Recognition of KhpA by an antibody Fv

A surface that mixes charges sets a binder a difficult problem: a side chain that complements one residue may repel its neighbour, and every polar group that gives up water needs a partner in return. This site on the RNA-binding protein KhpA, from an unclassified member of the Elusimicrobiota, is such a surface. Its helices, strands and loops present lysines and arginines among carboxylates, glycines and a few nonpolar side chains.

The target sequence is: MKDVLMYIIGSLVENPQAVKVGVAEDGDVVRFKLEVASSDRGKVIGKEGRVVKSIRTVLQTAAARQNKKVYLDID

The starting antibody Fv is: VH: EVQLVESGGGLVQPGGSLRLSCATSGFTFSGYHMSWVRQPPGKALEWLGFIRNEVDGDTTEYSASVKGRFSISRDNSQSILYLQMNTLRAEDSATYYCARSEYDGKAFDYWGQGTSVTVSS VL: DIVMTQSPSSLAVSAGEKVTMSCKSSQSLLDEDFDDSYLAWYQQKPGQSPKLLIYWASVRESGVPDRFTGSGSGTDFTLTINGVQAEDLAVYYCKQSYDLNTFGGGTKLELK

In silico complex, binder last:
């Protein structure tokens, strides 16, 4: 799942070298902490949070195959 | 470190106006939604309104209790949040906090120390 | 408007006890797309600003001790403190963020 997130974010941002992803797993919950360049935050969140919610939907679909719930937090 | 510092509180007469400021540092201010919350002495917290981040157009929403009397604005270049309070009443006496949120549906992760407003003749 | 009701208004416990407190919303806070409830818990110690404890009903904020547990979904939510410590004496507020924001009336935790 981390690789999927990195791929998607790398396609959205202007500065992929600043992208950092933390992963924490606790039972059936996977929490991603995403850090991007400050100038790229708007691209990742999108209007009304539509982009970040779409990214989470993709991750949740992949996680459902393993019966896990995904949280995605932007730093 | 993330910091939020409210200022501009004080004593004001009923019907008067007051503008509060929230100076911010340690984060990219324009990327965050910002809220104002108040607490009368010994009473519960009351959300007053917020201003959305720059991507969402700095649009505002207000609680019914203050809509039409209070106005929220932001200066993204100086990283300052404002609350303009007009037609003040005794029930507006409270400690006023600013708070940060990432986007709609998210919690308030950082708060200022608050500034006191007393509306009294 | 969404009304948030907390109970009890206050309670007194001994150190080391398990404490539960309730928060109920007048309508569902569930985002069915993600199965999240937009409910947060805040702690306010005397003379201090509120501090975020839990968001999305059950996710602990960074640095919050694991004795704090949030549970519930939709309209009924619980904050549990497993083994209350003296430093936990505070007022606890729930807040919905489903449609704008509304705080509950608070639950005051006292040590007896």
């Amino acid at each position: 799942m981390k690789d999927v997130l990195m791929y998607i974010i790398g396609s959205l941002v202007e500065n992929p070298q600043a992208v950092k992803v933390g992963v924490a797993e606790d039972g059936d919950v996977v929490r991603f902490k995403l850090e991007v360049a400050s100038s790229d935050r708007g691209k990742v969140i999108g209007k009304e949070g539509r982009v970040v919610k779409s990214i989470r939907t993709v991750l949740q679909t992949a996680a459902a195959r393993q019966n896990k719930k995904v949280y995605l937090d932007i730093d | 470190e993330v910091q939020l510092v409210e200022s501009g509180g004080g004593l004001v007469q009923p019907g008067g106006s007051l503008r509060l400021s929230c100076a911010t540092s340690g984060f990219t201010f324009s990327g965050y939604h910002m809220s104002w919350v108040r607490q009368p002495p010994g009473k519960a917290l009351e959300w007053l309104g917020f201003i959305r981040n720059e991507v969402d157009g700095d649009t505002t929403e207000y609680s019914a209790s203050v809509k039409g009397r209070f106005s929220i604005s932001r200066d993204n270049s100086q990283s300052i949040l404002y609350l303009q309070m007009n037609t003040l009443r005794a029930e507006d006496s409270a400690t006023y906090y600013c708070a940060r949120s990432e986007y709609d549906g998210k919690a308030f992760d950082y708060w200022g120390q608050g500034t006191s407003v007393t509306v009294s003749s | 408007d969404i009304v948030m009701t907390q109970s009890p208004s206050s309670l007194a416990v001994s150190a080391g006890e398990k404490v539960t407190m309730s928060c109920k919303s007048s309508q569902s806070l569930l985002d069915e797309d993600f199965d999240d409830s937009y409910l947060a818990w805040y702690q306010q110690k005397p003379g201090q600003s509120p501090k975020l404890l839990i968001y999305w009903a059950s996710v602990r904020e960074s640095g919050v001790p694991d004795r704090f547990t949030g549970s519930g979904s939709g309209t009924d939510f619980t904050l549990t403190i497993n083994g209350v410590q003296a430093e936990d004496l505070a007022v606890y507020y729930c807040k919905q963020s489903y449609d704008l924001n509304t705080f509950g009336g608070g639950t005051k935790l006292e040590l007896k």

All structures and effects described here are computed, and none has been confirmed by experiment. Antibody residues are marked HC for the heavy chain or LC for the light chain, and unmarked residues belong to KhpA. Numbering runs sequentially along each chain.

At the start, the heavy chain meets S38, R41, G42, K47 and E48, and HC K106 forms a salt bridge with D73. The light chain covers the helix bearing K53 and R56, along with strand residues R31, K69, Y71 and D73. Each round modifies the baseline, the best design so far, and is judged against it.

Round 1 makes two HC substitutions, Y to I at position 32 and V to W at position 55. The tyrosine lies against R41, and the valine against G42 and K47. The pair is predicted to destabilize the complex greatly and is dropped. No reliable binding geometry emerges. Loss of a ring beside the arginine or crowding by tryptophan could be responsible.

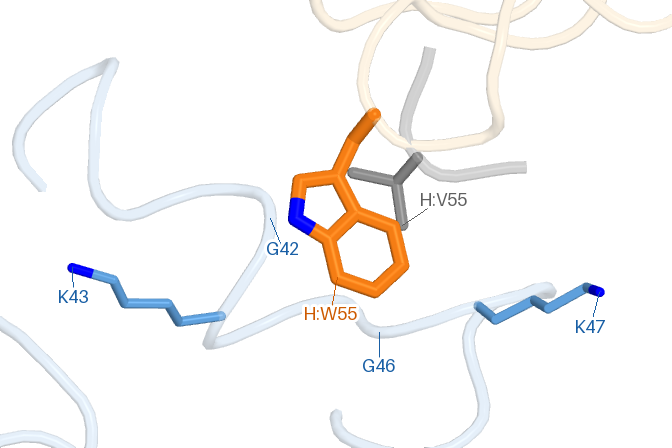
HC V to W at position 55 is shown with the old side chain gray, the new one orange, and target G42, K43, G46 and K47 blue. Here and below, any dashes link polar atoms that lie close in one sampled model; the text counts only contacts that most of the models share.

Round 2 combines D to S at HC position 56 with V to P at LC position 59. The aspartate hydrogen bonds to the backbone of E48, while the valine rests on Y71. Strong destabilization is predicted, so the baseline stands. The antibody cannot be placed with confidence. Serine may fall short of the backbone, or proline may distort its own loop.

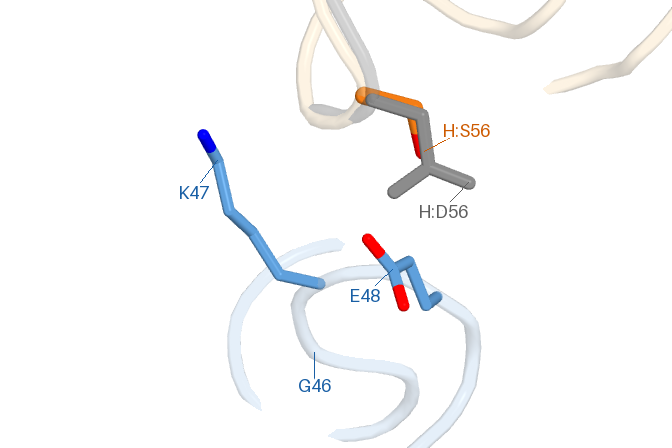
HC D to S at position 56 is overlaid on the earlier design's pose beside target G46, K47 and E48.

Round 3 brings E to N at HC position 102 and F to L at LC position 34. The glutamate sits near the like-charged D73, and the phenylalanine covers K53, R56 and T57. Together the substitutions are predicted to stabilize the complex, and both enter the baseline. HC N102 only grazes D73, while LC L34 keeps K53 and R56 and makes a backbone hydrogen bond to K69. Salt bridges form from HC D104 to R56 and from LC D31 to K53, although HC K106 loses its bridge to D73. Relief of charge repulsion is a plausible cause, but the two contributions cannot be separated.

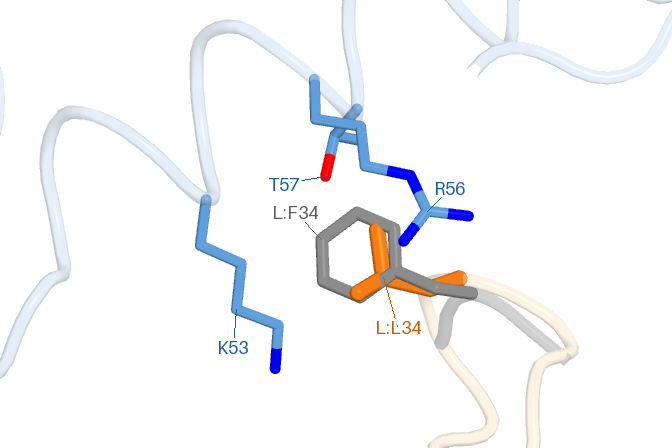
LC F to L at position 34 appears with target K53, R56 and T57.

Round 4 changes W to Y at LC position 56, where the indole packs against Y71. Predicted stability is essentially unchanged, and tryptophan stays. Tyrosine keeps the Y71 contact, which suggests that either ring can serve. Elsewhere, HC Y103 gains contacts with L72 and D73 as HC D104 releases R56 and L72.

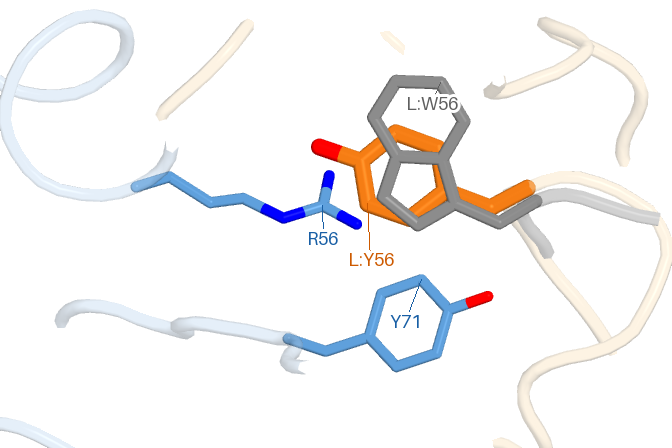
LC W to Y at position 56 is drawn beside target R56 and Y71.

Round 5 pairs V to Y at HC position 55 with D to Y at LC position 36. The valine now only brushes G42, G46 and K47, whereas the aspartate forms salt bridges with R56 and K69 and a hydrogen bond with Y71. The complex is predicted to be about as stable as before, and neither substitution is kept. HC Y55 rests on G42, and LC Y36 lies against R56 and Y71 and bonds to the L72 backbone. These contacts, with a new salt bridge from LC D35 to K69, may offset the lost charge pairs.

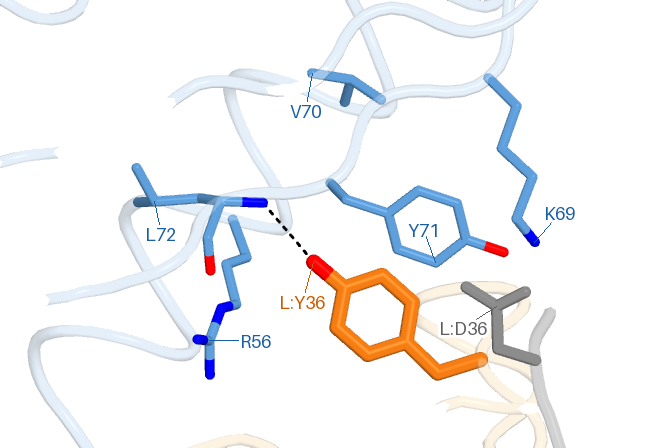
LC D to Y at position 36 is shown among target R56, K69, Y71 and L72.

Round 6 substitutes D to W at LC position 33, whose aspartate lies against K53 in a salt bridge. This is predicted to destabilize the complex severely, and aspartate is retained. The variant has no dependable pose. Tryptophan removes a charge partner for the lysine and adds considerable bulk, either of which could explain the loss.

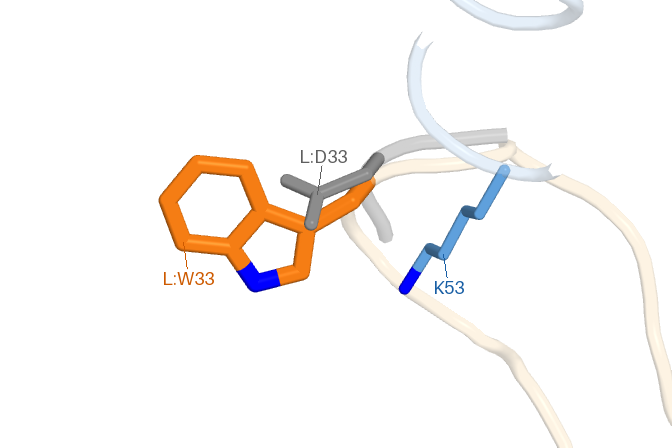
LC D to W at position 33 is superimposed on the earlier design's pose next to target K53.

Round 7 makes D to E at HC position 56 and D to A at LC position 31. The first aspartate holds the E48 backbone, and the second pairs with K53. A large predicted destabilization leaves the baseline in place. With the geometry uncertain, the cause may be the extra reach of glutamate, the missing salt bridge, or both.

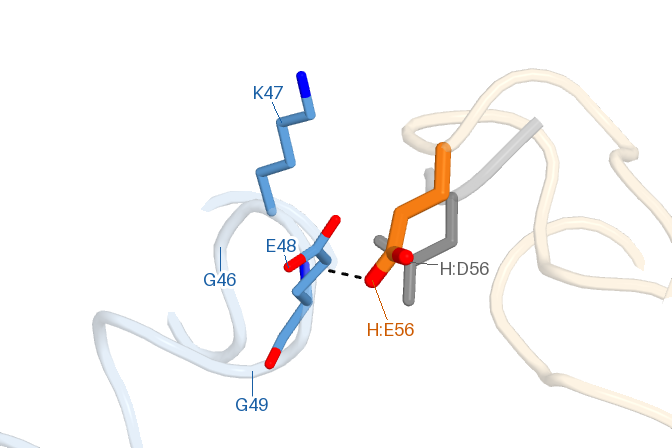
HC D to E at position 56 appears beside the target loop from G46 to G49.

Round 8 alters the LC twice, L to P at position 34 and S to G at position 62. The leucine contacts K53 and R56 and bonds through its backbone to K69; the serine has no consistent target contact. The pair is predicted to destabilize the complex sharply and is discarded. No clear pose results. Proline is the likelier culprit, since it constrains the backbone and lacks an amide hydrogen, though glycine may also loosen its loop.

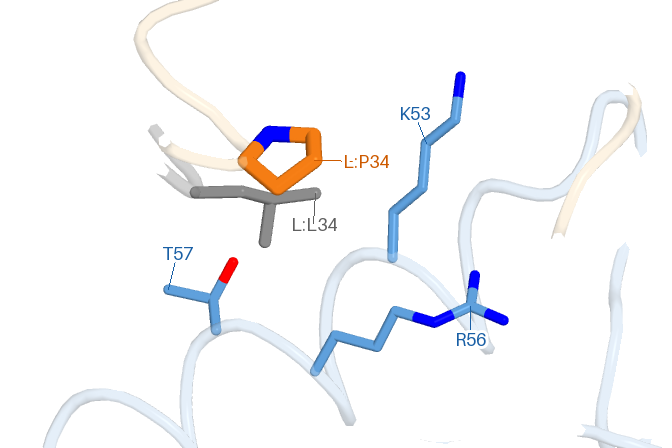
LC L to P at position 34 is drawn with target K53, R56 and T57.

Round 9 joins D to Q at HC position 56 with W to E at LC position 56, replacing partners of E48 and Y71 respectively. The prediction is a much less stable complex, and the baseline holds. The binding mode is unresolved. Glutamine is longer than aspartate and uncharged, while glutamate puts a charge where an aromatic face lay, so both contacts may suffer.

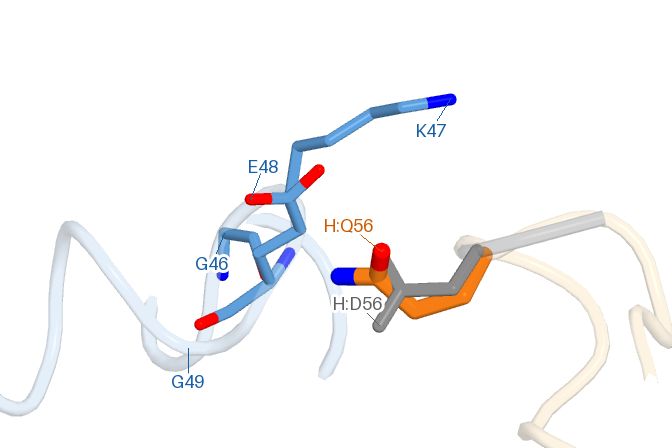
HC D to Q at position 56 is laid onto the earlier design's pose near target G46 to G49.

Round 10 introduces T to W at position 28 and V to S at position 55, both in the HC. The threonine hydrogen bonds to S38, and the valine skims G42, G46 and K47. The pair is predicted neither to stabilize nor to destabilize the complex appreciably, and is not adopted. HC W28 leans on R41, while HC S55 makes no lasting contact. Both positions seem to allow some variety.

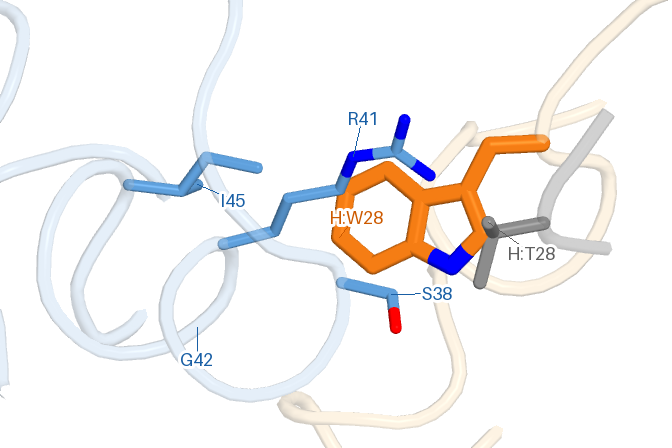
HC T to W at position 28 is shown with target S38, R41, G42 and I45.

Round 11 makes D to N at HC position 56 and W to F at LC position 56, where the old residues meet the E48 backbone and Y71. Despite their conservative chemistry, the substitutions are predicted to destabilize the complex greatly and are dropped. No trustworthy pose is found. Because tyrosine is tolerated at the LC position, suspicion falls on the lost HC carboxylate, although phenylalanine is not tested alone.

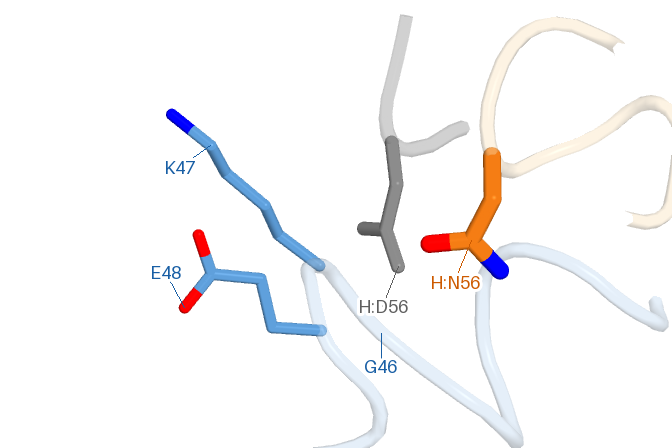
HC D to N at position 56 appears with target G46, K47 and E48.

Round 12 changes L to V at position 34 and V to T at position 59 in the LC. The leucine lies along K53 and R56, and the valine against Y71. Predicted stability falls steeply, so neither is kept. The antibody again lacks a reliable placement. A shorter, beta-branched side chain may fit the helix poorly, and a hydroxyl may be unwelcome against the Y71 ring.

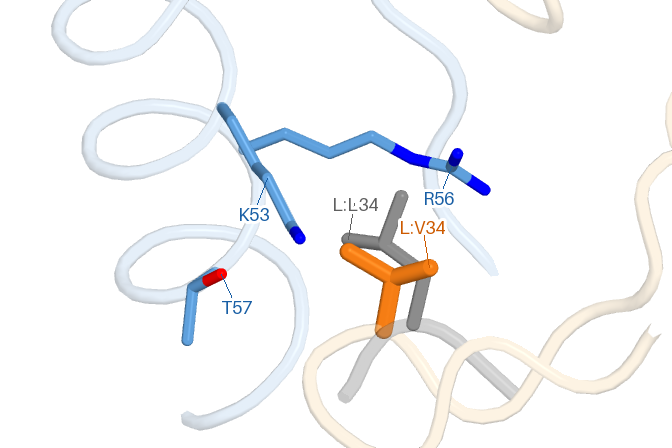
LC L to V at position 34 is drawn beside target K53, R56 and T57.

Round 13 substitutes Y to N at HC position 103, where tyrosine makes only glancing contact with I45 and D73. This is predicted to destabilize the complex, and tyrosine remains. HC N103 makes a backbone hydrogen bond to R56, but the salt bridges from LC D36 to R56 and from LC R60 to D26 disappear. The ring may help position the antibody more than its light contacts suggest.

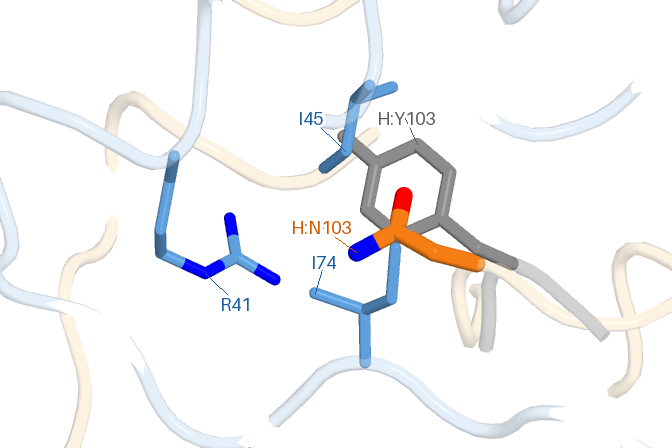
HC Y to N at position 103 is shown with target R41, I45 and I74.

Round 14 changes D to T at HC position 104. The aspartate forms a salt bridge with R56 and lies against L72 and D73. The substitution is predicted to stabilize the complex and joins the baseline. Threonine stays against L72 and hydrogen bonds to its backbone and to D73, while LC Y55 also gains a bond to D73. A neutral hydroxyl probably suits this acidic neighbour better than a carboxylate does, enough to outweigh the lost salt bridge.

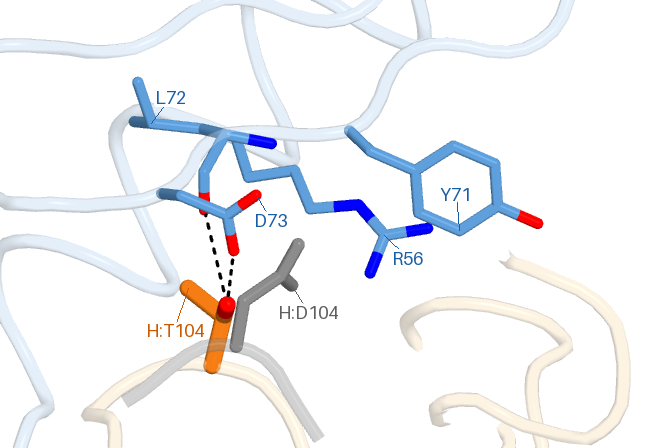
HC D to T at position 104 appears among target R56, Y71, L72 and D73.

Round 15 makes D to E at LC position 36, whose aspartate engages R56, K69 and Y71. The added methylene is predicted to destabilize the complex severely, and the baseline is unchanged. No convincing pose remains to explain this. The charge is conserved and the larger tyrosine is tolerated in round 5, so the likely problem is where the carboxylate sits.

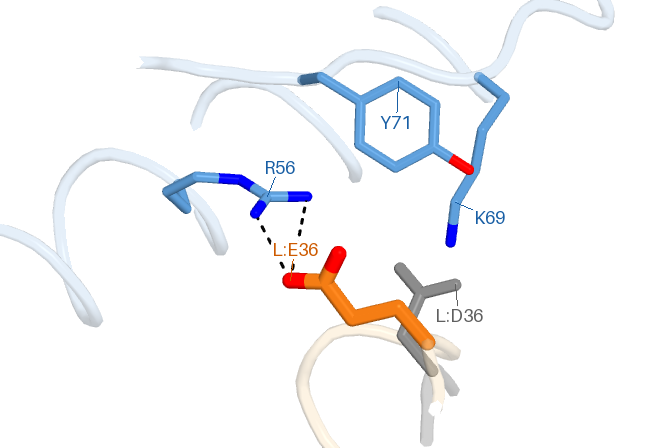
LC D to E at position 36 is drawn with target R56, K69 and Y71.

Round 16 substitutes Y to V at HC position 32, where tyrosine both packs against R41 and hydrogen bonds to it. Destabilization is predicted, so tyrosine stays. Valine scarcely reaches R41, and new packing by HC T28 and HC V55 apparently fails to compensate. As with isoleucine in round 1, an aliphatic side chain may be a poor replacement for a ring against arginine.

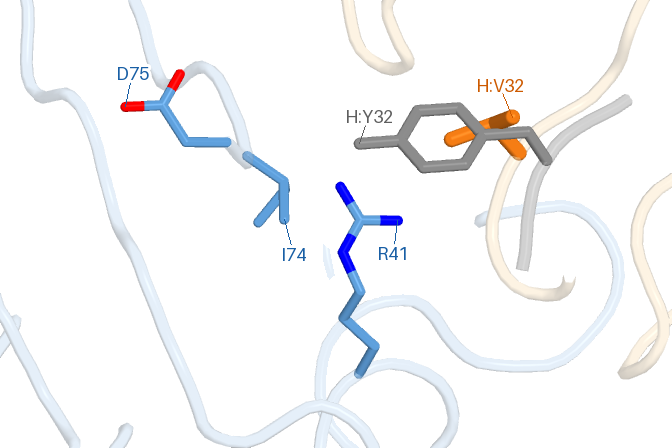
HC Y to V at position 32 is shown near target R41, I74 and D75.

Round 17 combines F to L at HC position 29 with R to L at LC position 60. The phenylalanine has no persistent target contact, while the arginine forms a salt bridge with D26 and a backbone hydrogen bond to R31. The pair is predicted to stabilize the complex, and both are kept. HC L29 still makes no steady contact, and LC L60 retains only the backbone bond. HC V55 settles against G42 and G46, and HC Y32 loses its hydrogen bond to R41. The loops may shift favorably, but the contacts do not clearly explain the gain.

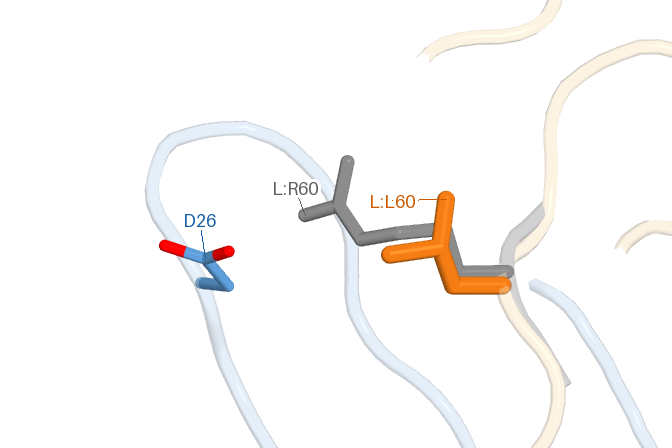
LC R to L at position 60 appears beside target D26.

The best design overall is: VH: EVQLVESGGGLVQPGGSLRLSCATSGFTLSGYHMSWVRQPPGKALEWLGFIRNEVDGDTTEYSASVKGRFSISRDNSQSILYLQMNTLRAEDSATYYCARSNYTGKAFDYWGQGTSVTVSS VL: DIVMTQSPSSLAVSAGEKVTMSCKSSQSLLDEDLDDSYLAWYQQKPGQSPKLLIYWASVLESGVPDRFTGSGSGTDFTLTINGVQAEDLAVYYCKQSYDLNTFGGGTKLELK

It carries HC L29, HC N102, HC T104, LC L34 and LC L60. Together these substitutions are predicted to stabilize the complex greatly relative to the start, although confidence in the modelled interface is only moderate.

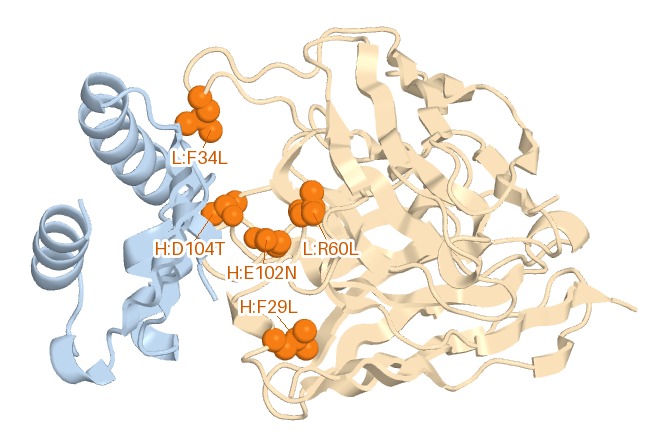
The whole final complex is shown with the target pale blue, the binder pale orange, and side chains that differ from the start as orange spheres.

The predictions favor a binder that matches charge locally. Against the basic residues, they favor short carboxylates: LC D31 and LC D33 for K53, and LC D36 for R56 and K69, with LC L34 packing alongside. Near D73 they favor neutral polar side chains, most clearly HC T104 and probably HC N102. Aromatic rings suit HC position 32 against R41, HC position 103 against I45, G49 and V52, and LC position 56 against Y71. LC Y55, LC V59 and the backbone of LC L60 hold R31.

The predictions also favor keeping HC D56 on the E48 backbone, since every variant lacking it fares much worse, though each carries a second substitution. HC positions 28 and 55 appear more forgiving. The changes to avoid are carboxylates beside D73, small replacements for the contacting tyrosines at HC positions 32 and 103, tryptophan at LC position 33, glutamate at LC position 36 and, less certainly, proline in the LC contact loops.